Substitutions in a nanobody against a Chryseobacterium RelE/ParE family toxin

The surface this nanobody covers is mostly helical, with an adjoining loop and a few strand residues, and it mixes acidic side chains with aliphatic and aromatic ones. It belongs to a RelE/ParE family toxin from a Chryseobacterium type II toxin-antitoxin system. All structures and binding effects here are computed, and none is measured at the bench.

Target sequence: MKSAVNMLIEITEKAEQDLEKIDEYLLNRWNNKVLINFYDQLESVLENIASGKIVYQSFENSDYSKVLISKHNTLVYHKSLEKITILRIINNFQSEEKKKL

Starting nanobody, the binder: QVKLQESGGGLVQPGGSLRLSCASSVPVSDILAMGWYRQAPGKQRELVAGITRGGRTIYADSVKGRFTISRDDAKNTVFLQMNSLTTEDTAVYYCNAFYAEGFTVEEYWGQGTQVTVSS

Folding the sequences together gives this model.
Amino acid sequence: MKSAVNMLIEITEKAEQDLEKIDEYLLNRWNNKVLINFYDQLESVLENIASGKIVYQSFENSDYSKVLISKHNTLVYHKSLEKITILRIINNFQSEEKKKL
Amino acid sequence: QVKLQESGGGLVQPGGSLRLSCASSVPVSDILAMGWYRQAPGKQRELVAGITRGGRTIYADSVKGRFTISRDDAKNTVFLQMNSLTTEDTAVYYCNAFYAEGFTVEEYWGQGTQVTVSS
């Protein structure tokens, strides 16, 4: 069965690397709830994007959008009629160099 | 649904060694993190060791230098090598995994394997 998100979701290699670093960071203390909660928040944000009912801010005045997943992380994405492309999942407290597309 | 099956527990003398295995029904290379917990009678379950998909390991202070967690992708198995065992290591050992289906992460547990360190 399809996921709760009724759109194709693609993820860039850079965003996959972002997720791997987030997984490592959240597992630093090995708190079972923290990792699961992050992914619940990410899924919730993706569902909101797919619904089309929420308008999110432009990312750096580009055609891409941004939205908070949590106080620590921001999703950068592009939405077309057919798909959502995850471009980055950035740490809000990283240097500007690490936040680039 | 991910199934985890532990093996390798048993009775061992102090100073001895055991190797625990946790076989996974899905490729371990697809699992975000796997770990071992233990629970002694009357105590809370505690983390012993963990290994992430990227290969980073973490250990409880009480087992550092004695226990080693490792992963064998070809066998779909995570191992816990336990050396220099003491009676304080006596517990049921549980395998644990975080697995993602799309962007939903769930936690899975094995049934546990008994480790008894006794003269």
């Amino acid at each position: 069965m399809k996921s709760a998100v009724n759109m194709l979701i693609e993820i860039t290699e850079k965003a996959e690397q972002d997720l791997e670093k987030i997984d490592e960071y959240l597992l630093n203390r090995w708190n079972n709830k923290v990792l699961i909660n992050f992914y619940d928040q990410l899924e919730s944000v993706l569902e909101n994007i797919a619904s089309g009912k929420i308008v999110y801010q432009s990312f750096e005045n580009s055609d891409y959008s941004k939205v908070l997943i949590s106080k620590h992380n921001t999703l950068v994405y592009h939405k077309s009629l057919e798909k959502i492309t995850i471009l980055r999942i950035i740490n809000n407290f990283q240097s500007e160099e690490k936040k680039k597309l | 649904q991910v199934k985890l099956q532990e093996s390798g527990g048993g009775l061992v003398q102090p100073g001895g060694s055991l190797r625990l295995s946790c076989a996974s029904s899905v490729p371990v290379s697809d699992i975000l993190a796997m770990g071992w917990y233990r629970q002694a009678p009357g105590k809370q379950r505690e983390l012993v060791a963990g290994i992430t998909r990227g290969g980073r390991t973490i250990y409880a202070d009480s087992v550092k230098g004695r226990f080693t967690i490792s992963r064998d992708d070809a066998k779909n198995t995570v191992f816990l090598q336990m050396n220099s065992l003491t009676t304080e290591d006596t517990a049921v050992y549980y395998c644990n995994a975080f697995y993602a289906e799309g962007f939903t992460v769930e936690e899975y547990w094995g049934q546990g394997t008994q480790v008894t360190v006794s003269s």

Numbering runs sequentially along each chain, without an antibody scheme. Every substitution is in the binder, and each mutant is made from the parent sequence, meaning the best design so far.

Versus the parent sequence, R56D is predicted to bind worse. Arg56 in CDR2 forms a salt bridge with target Glu24 and a hydrogen bond to its backbone. Aspartate reverses the charge and shortens the reach, which probably suits this acidic spot poorly. The mutant has no reliable placement on the target, and it is dropped.

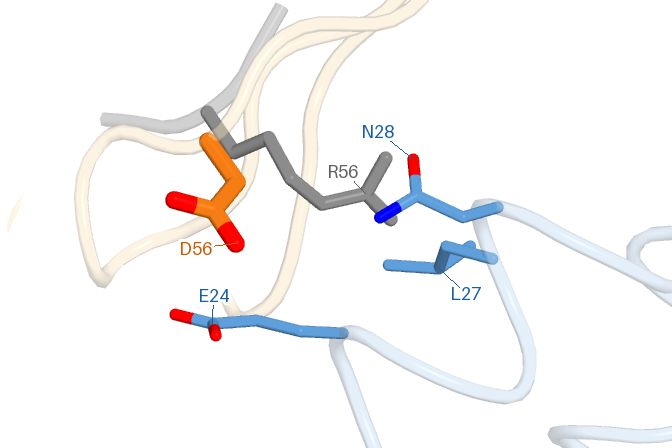
R56D beside target Glu24, Leu27 and Asn28, with the old side chain gray, the new one orange and target residues blue. Dashes in these pictures mark polar contacts in a single prediction; the description keeps to bonds found in a majority of the models.

In the A33L and E107D variant, the binder's predicted hold on the target is far weaker. Ala33 in CDR1 rests against target Leu27 and Trp30, while Glu107 in CDR3 hydrogen bonds to target Asn32. Leucine may crowd the first site and aspartate may fall short of the second, but the binding geometry is uncertain and the two effects cannot be separated. Neither is kept.

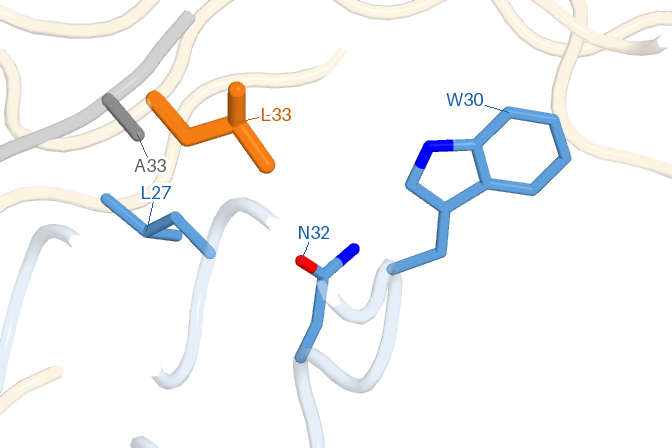
A33L with target Leu27, Trp30 and Asn32.

Per the model, T52I probably impairs recognition of the target. Thr52 in CDR2 does two jobs, hydrogen bonding to target Glu24 while packing against Glu24, Leu27 and Trp30. Isoleucine is larger and has no hydroxyl, so it plausibly fits this partly polar site less well. No trustworthy complex emerges to check this, and threonine stays.

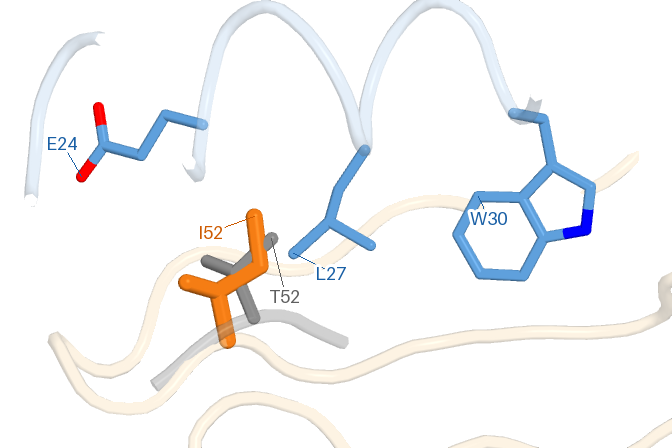
T52I with target Glu24, Leu27 and Trp30.

The predicted interface for G54S with R56G is likely worse than that of the parent sequence. Gly54 in CDR2 only grazes target Glu24, whereas Arg56 pairs with its charge. The mutant's position on the target is unresolved. Removing the arginine could account for the decline, although the serine may contribute, and both are set aside.

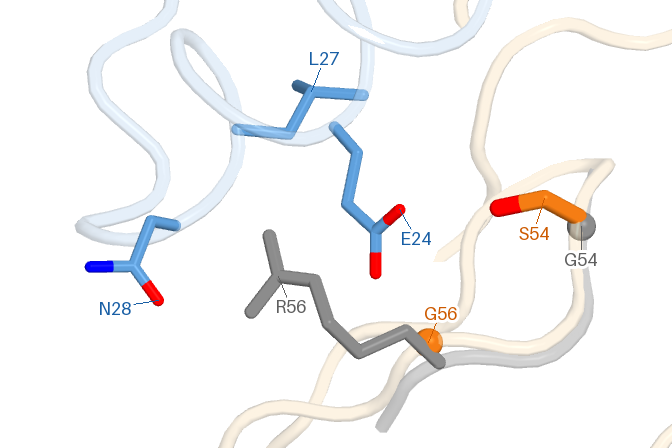
G54S and R56G near target Glu24, Leu27 and Asn28.

Checked in silico, F98A looks like a large binder upgrade. Phe98 in CDR3 lies against target Leu27, Asn32, Leu35 and Ile36, and alanine only brushes Asn32 and Leu35. Its neighbors make new contacts, however: binder Leu32 reaches target Leu35, binder Asn96 hydrogen bonds to target Asn32, and framework Tyr37 switches its hydrogen bond from target Asn32 to Trp30. The ring may have been keeping the surfaces from settling together despite its own contacts. F98A enters the parent sequence.

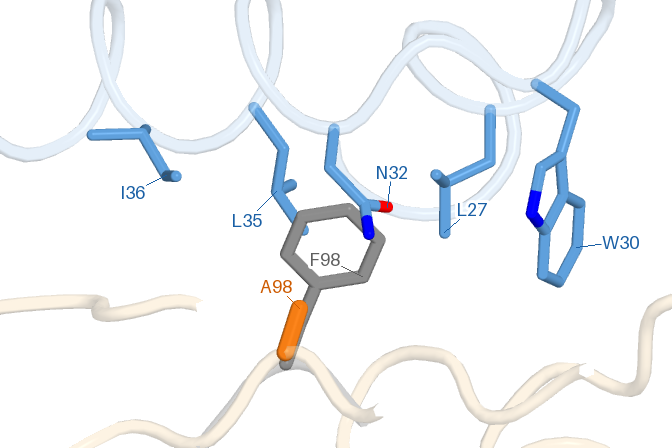
F98A with target Leu27, Trp30, Asn32, Leu35 and Ile36.

Against this new parent sequence, R56I is expected to bind far worse. Arg56 here hydrogen bonds to the backbone of target Glu24 and Leu27, besides forming its salt bridge. Isoleucine merely leans on Glu24. Binder Thr52 also loses its contacts with Glu24, and binder Tyr37 its bond to target Trp30. Nonpolar packing seems a poor replacement for charge and hydrogen bond donors, so arginine remains.

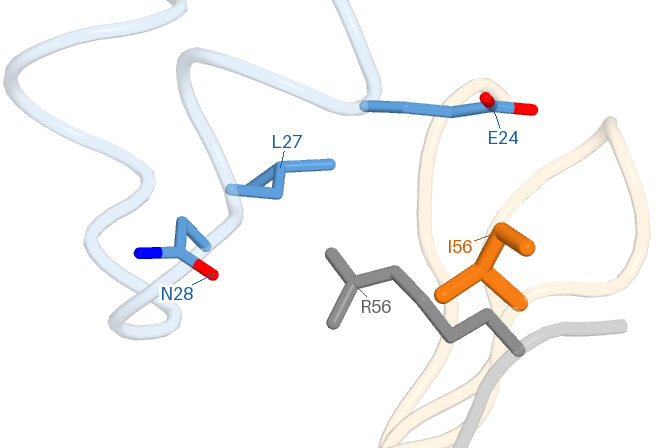
R56I with target Glu24, Leu27 and Asn28.

With N96Y and T104E, both in CDR3, the modelled hold on the target is much weaker. Tyr96 keeps the asparagine's hydrogen bond to target Asn32 and packs against Trp30 and Asn32, but binder Glu107 loses Asn32 and binder Thr52 loses Trp30. Glu104 trades the threonine's hydrogen bond to target Glu43 for a salt bridge with target Lys2, while sitting close to the negative charge of Glu43. Crowding, repulsion or both could outweigh the gains. The pair is discarded.

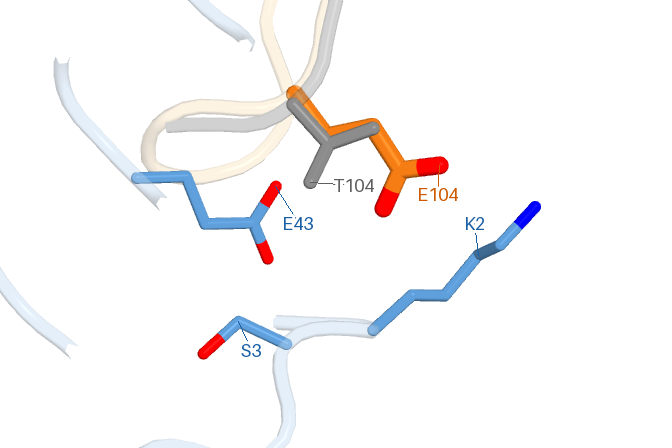
T104E with target Lys2, Ser3 and Glu43.

According to the model, L32R with E106A probably impairs recognition. Binder Leu32 in CDR1 packs against target Leu35 and Tyr39, and arginine exchanges this for a salt bridge with target Asp23. Glu106 in CDR3 has no stable partner, and alanine there just skims target Ile36. Binder Tyr37 also loses its bond to target Trp30. The new charge pair may not repay the lost hydrophobic contact, though neither substitution is tested alone. The parent sequence stands.

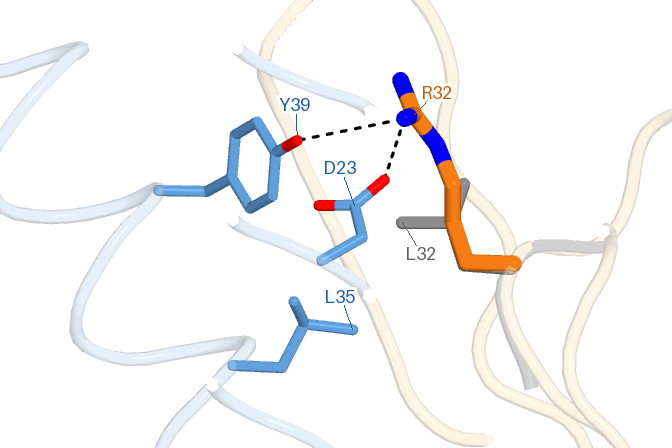
L32R with target Asp23, Leu35 and Tyr39.

For G54F, the computed interface is likely far worse than that of the parent sequence. Where glycine hardly meets target Glu24, phenylalanine packs against Asp23, Glu24 and Leu27. A few contacts appear elsewhere, but binder Leu32 loses target Tyr39, binder Ala33 loses Leu27, and binder Tyr37 loses its bond to Trp30. A ring lodged against two acidic residues appears to shift the binder out of its fit. Glycine is retained.

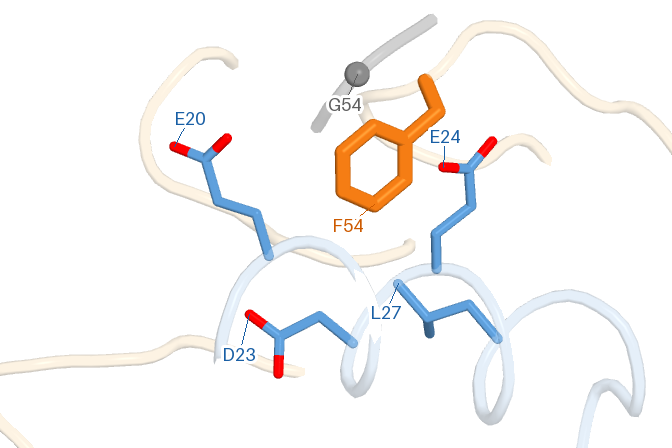
G54F with target Glu20, Asp23, Glu24 and Leu27.

Examined in silico, L32F with T52V looks like a large downgrade. Phenylalanine enlarges the binder side chain that meets target Leu35 and Tyr39. Valine keeps the shape of threonine but lacks the hydroxyl for bonding to target Glu24. That loss would fit the T52I result, but the complex is too uncertain to inspect and either substitution could be responsible. Both are left behind.

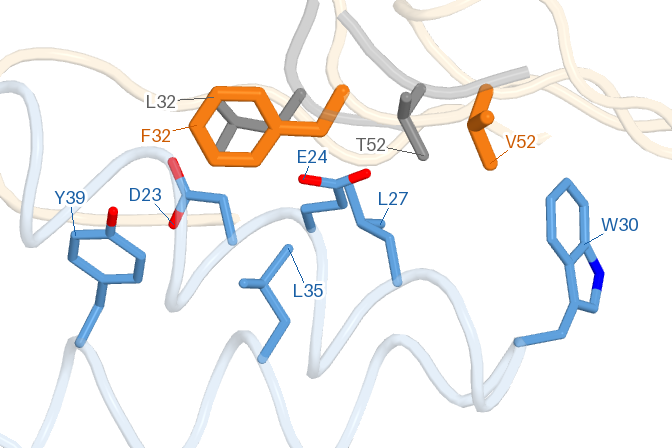
L32F and T52V with target Asp23, Glu24, Leu27, Trp30, Leu35 and Tyr39.

Relative to the parent sequence, R56D with F103Y is predicted to bind far worse. Asp56 puts a negative charge beside target Glu24 in place of the salt bridge, and binder Thr52 loses its hydrogen bond there. Phe103 in CDR3 occupies a hydrophobic patch made of target Ile9, Leu42, Leu46 and Ile86, and tyrosine keeps these contacts, though binder Thr104 loses its bond to target Glu43. Since R56D alone was unfavorable earlier, it is the likelier cause, and the effect of tyrosine stays open. Neither carries forward.

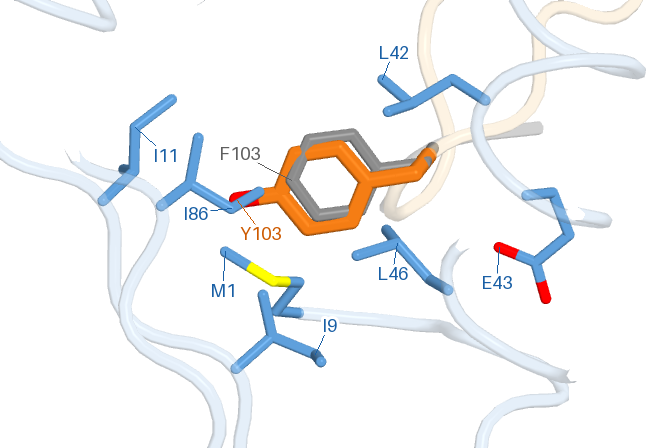
F103Y with target Ile9, Ile11, Leu42, Leu46 and Ile86.

In the I58G and E106Y variant, the predicted hold on the target is stronger. Ile58 in CDR2 packs against target Trp30, which glycine scarcely reaches. Tyr106, like the glutamate before it, has no lasting target contact. Binder Leu32 gains contact with target Asp23, while binder Ala33 and Tyr37 both let go of Trp30. These contacts do not explain the gain, and neither substitution can be credited alone. Both join F98A in the parent sequence.

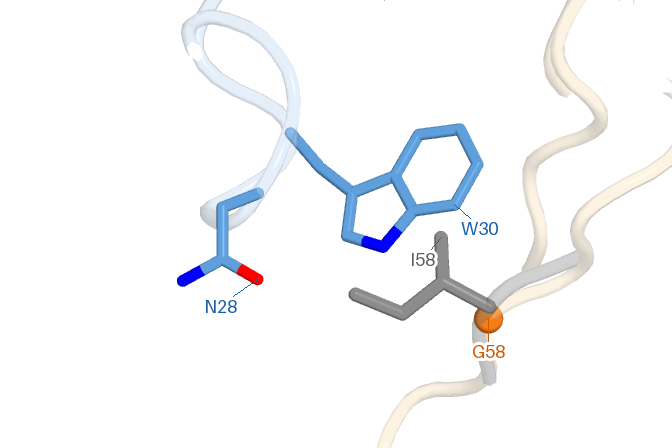
I58G with target Asn28 and Trp30.

By the model's estimate, V105Y probably impairs recognition severely. Val105 in CDR3 sits against target Ile36 and Tyr39. The tyrosine mutant cannot be placed with confidence, and a reasonable inference is that its ring needs more room than this helix face offers. It is not adopted.

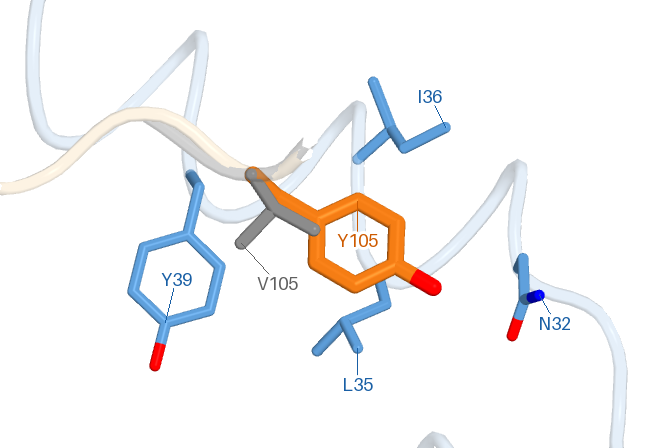
V105Y with target Asn32, Leu35, Ile36 and Tyr39.

The modelled interface for T104V is likely about equal to that of the parent sequence. Thr104 now makes only glancing contact with target Tyr39, Asp40 and Glu43, and the similarly shaped valine packs against Glu43. The hydroxyl seems to matter little in this background. With no clear gain, threonine stays.

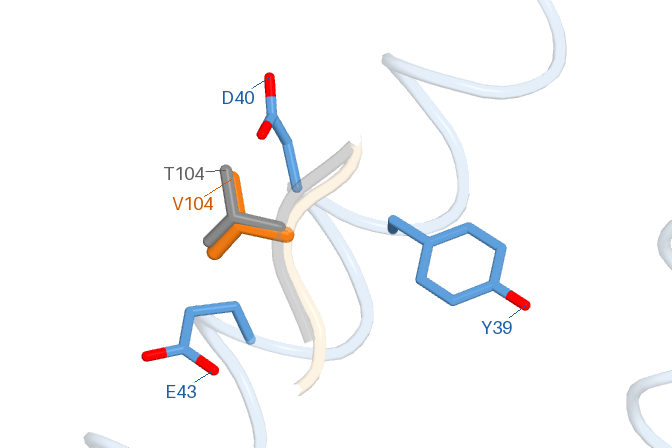
T104V with target Tyr39, Asp40 and Glu43.

Tested in silico, V105A looks like a downgrade. Alanine still meets target Ile36 and Tyr39, so a change of partners does not explain the result. It presumably buries less surface against them. Taken with V105Y, this suggests a site sized for something near valine, which is kept.

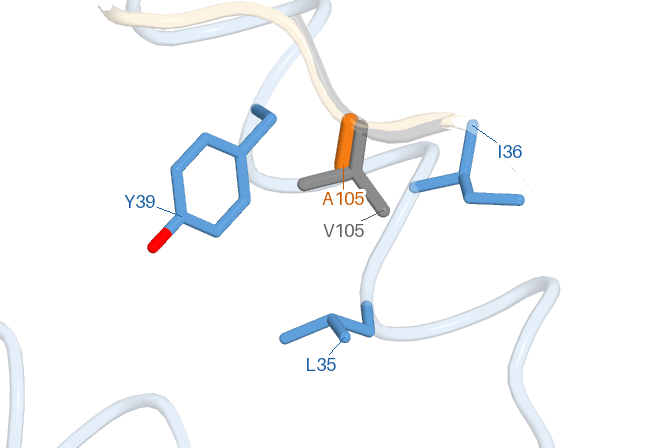
V105A with target Leu35, Ile36 and Tyr39.

Compared with the parent sequence, A98I with F103Q is expected to bind far worse. Ile98 presses on target Asn32, which alanine only brushes, and binder Glu107 loses its packing there. Gln103 keeps the phenylalanine's contacts with target Leu42 and Ile86 but loses Ile9 and Leu46. Renewed bulk at 98 and a polar amide in the hydrophobic patch are both plausible costs, and their shares are unknown. Both are dropped.

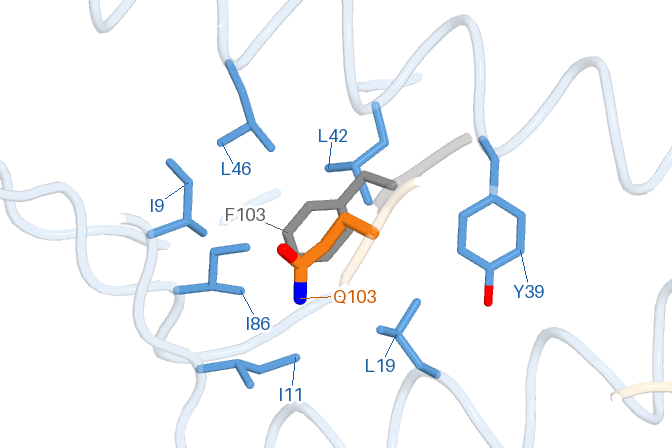
F103Q with target Ile9, Ile11, Leu19, Tyr39, Leu42, Leu46 and Ile86.

The best design overall carries I58G, F98A and E106Y. It is predicted to bind far better than the starting nanobody, with a confidently modelled interface.

Final sequence: QVKLQESGGGLVQPGGSLRLSCASSVPVSDILAMGWYRQAPGKQRELVAGITRGGRTGYADSVKGRFTISRDDAKNTVFLQMNSLTTEDTAVYYCNAAYAEGFTVYEYWGQGTQVTVSS

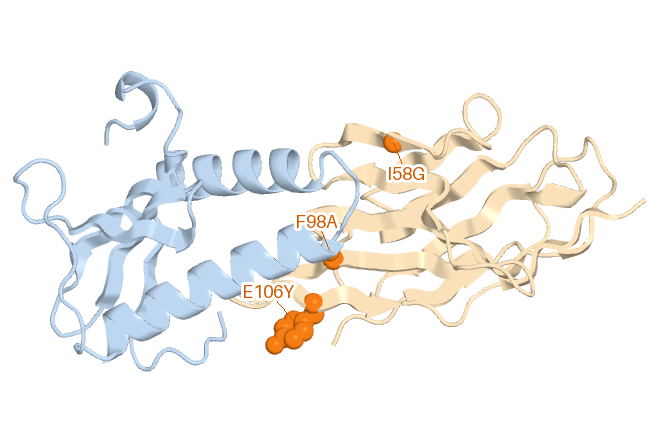
The final complex, with the target pale blue, the binder pale orange and the side chains that differ from the start as orange spheres.

The predictions favor positive charge and hydrogen bond donors facing the target's acidic patch. Binder Arg53 pairs with Asp23, while Arg56, the Thr52 hydroxyl and the Gly54 backbone all engage Glu24. Arg56 has the strongest support, since every mutant lacking it fares worse. Binder Asn96 and Glu107 provide polar partners for target Asn32.

On the nonpolar surface, the predictions favor side chains matched to the space: binder Phe103 against target Ile9, Leu42, Leu46 and Ile86, Val105 against Ile36 and Tyr39, Leu32 against Leu35 and Tyr39, Ala33 against Leu27, and Leu47 against Trp30. Of these, only Val105 is tested by single substitutions. A small residue at 98 gives the clearest gain, Gly58 and Tyr106 are supported only as a pair, and 104 accepts threonine or valine.

The predictions argue against acidic or nonpolar replacements for Arg56, loss of the hydroxyl at 52, rings at 54, 98 or 105, and shrinking 105 to alanine. An added contact or salt bridge is not enough on this target when it comes at the expense of the surrounding fit.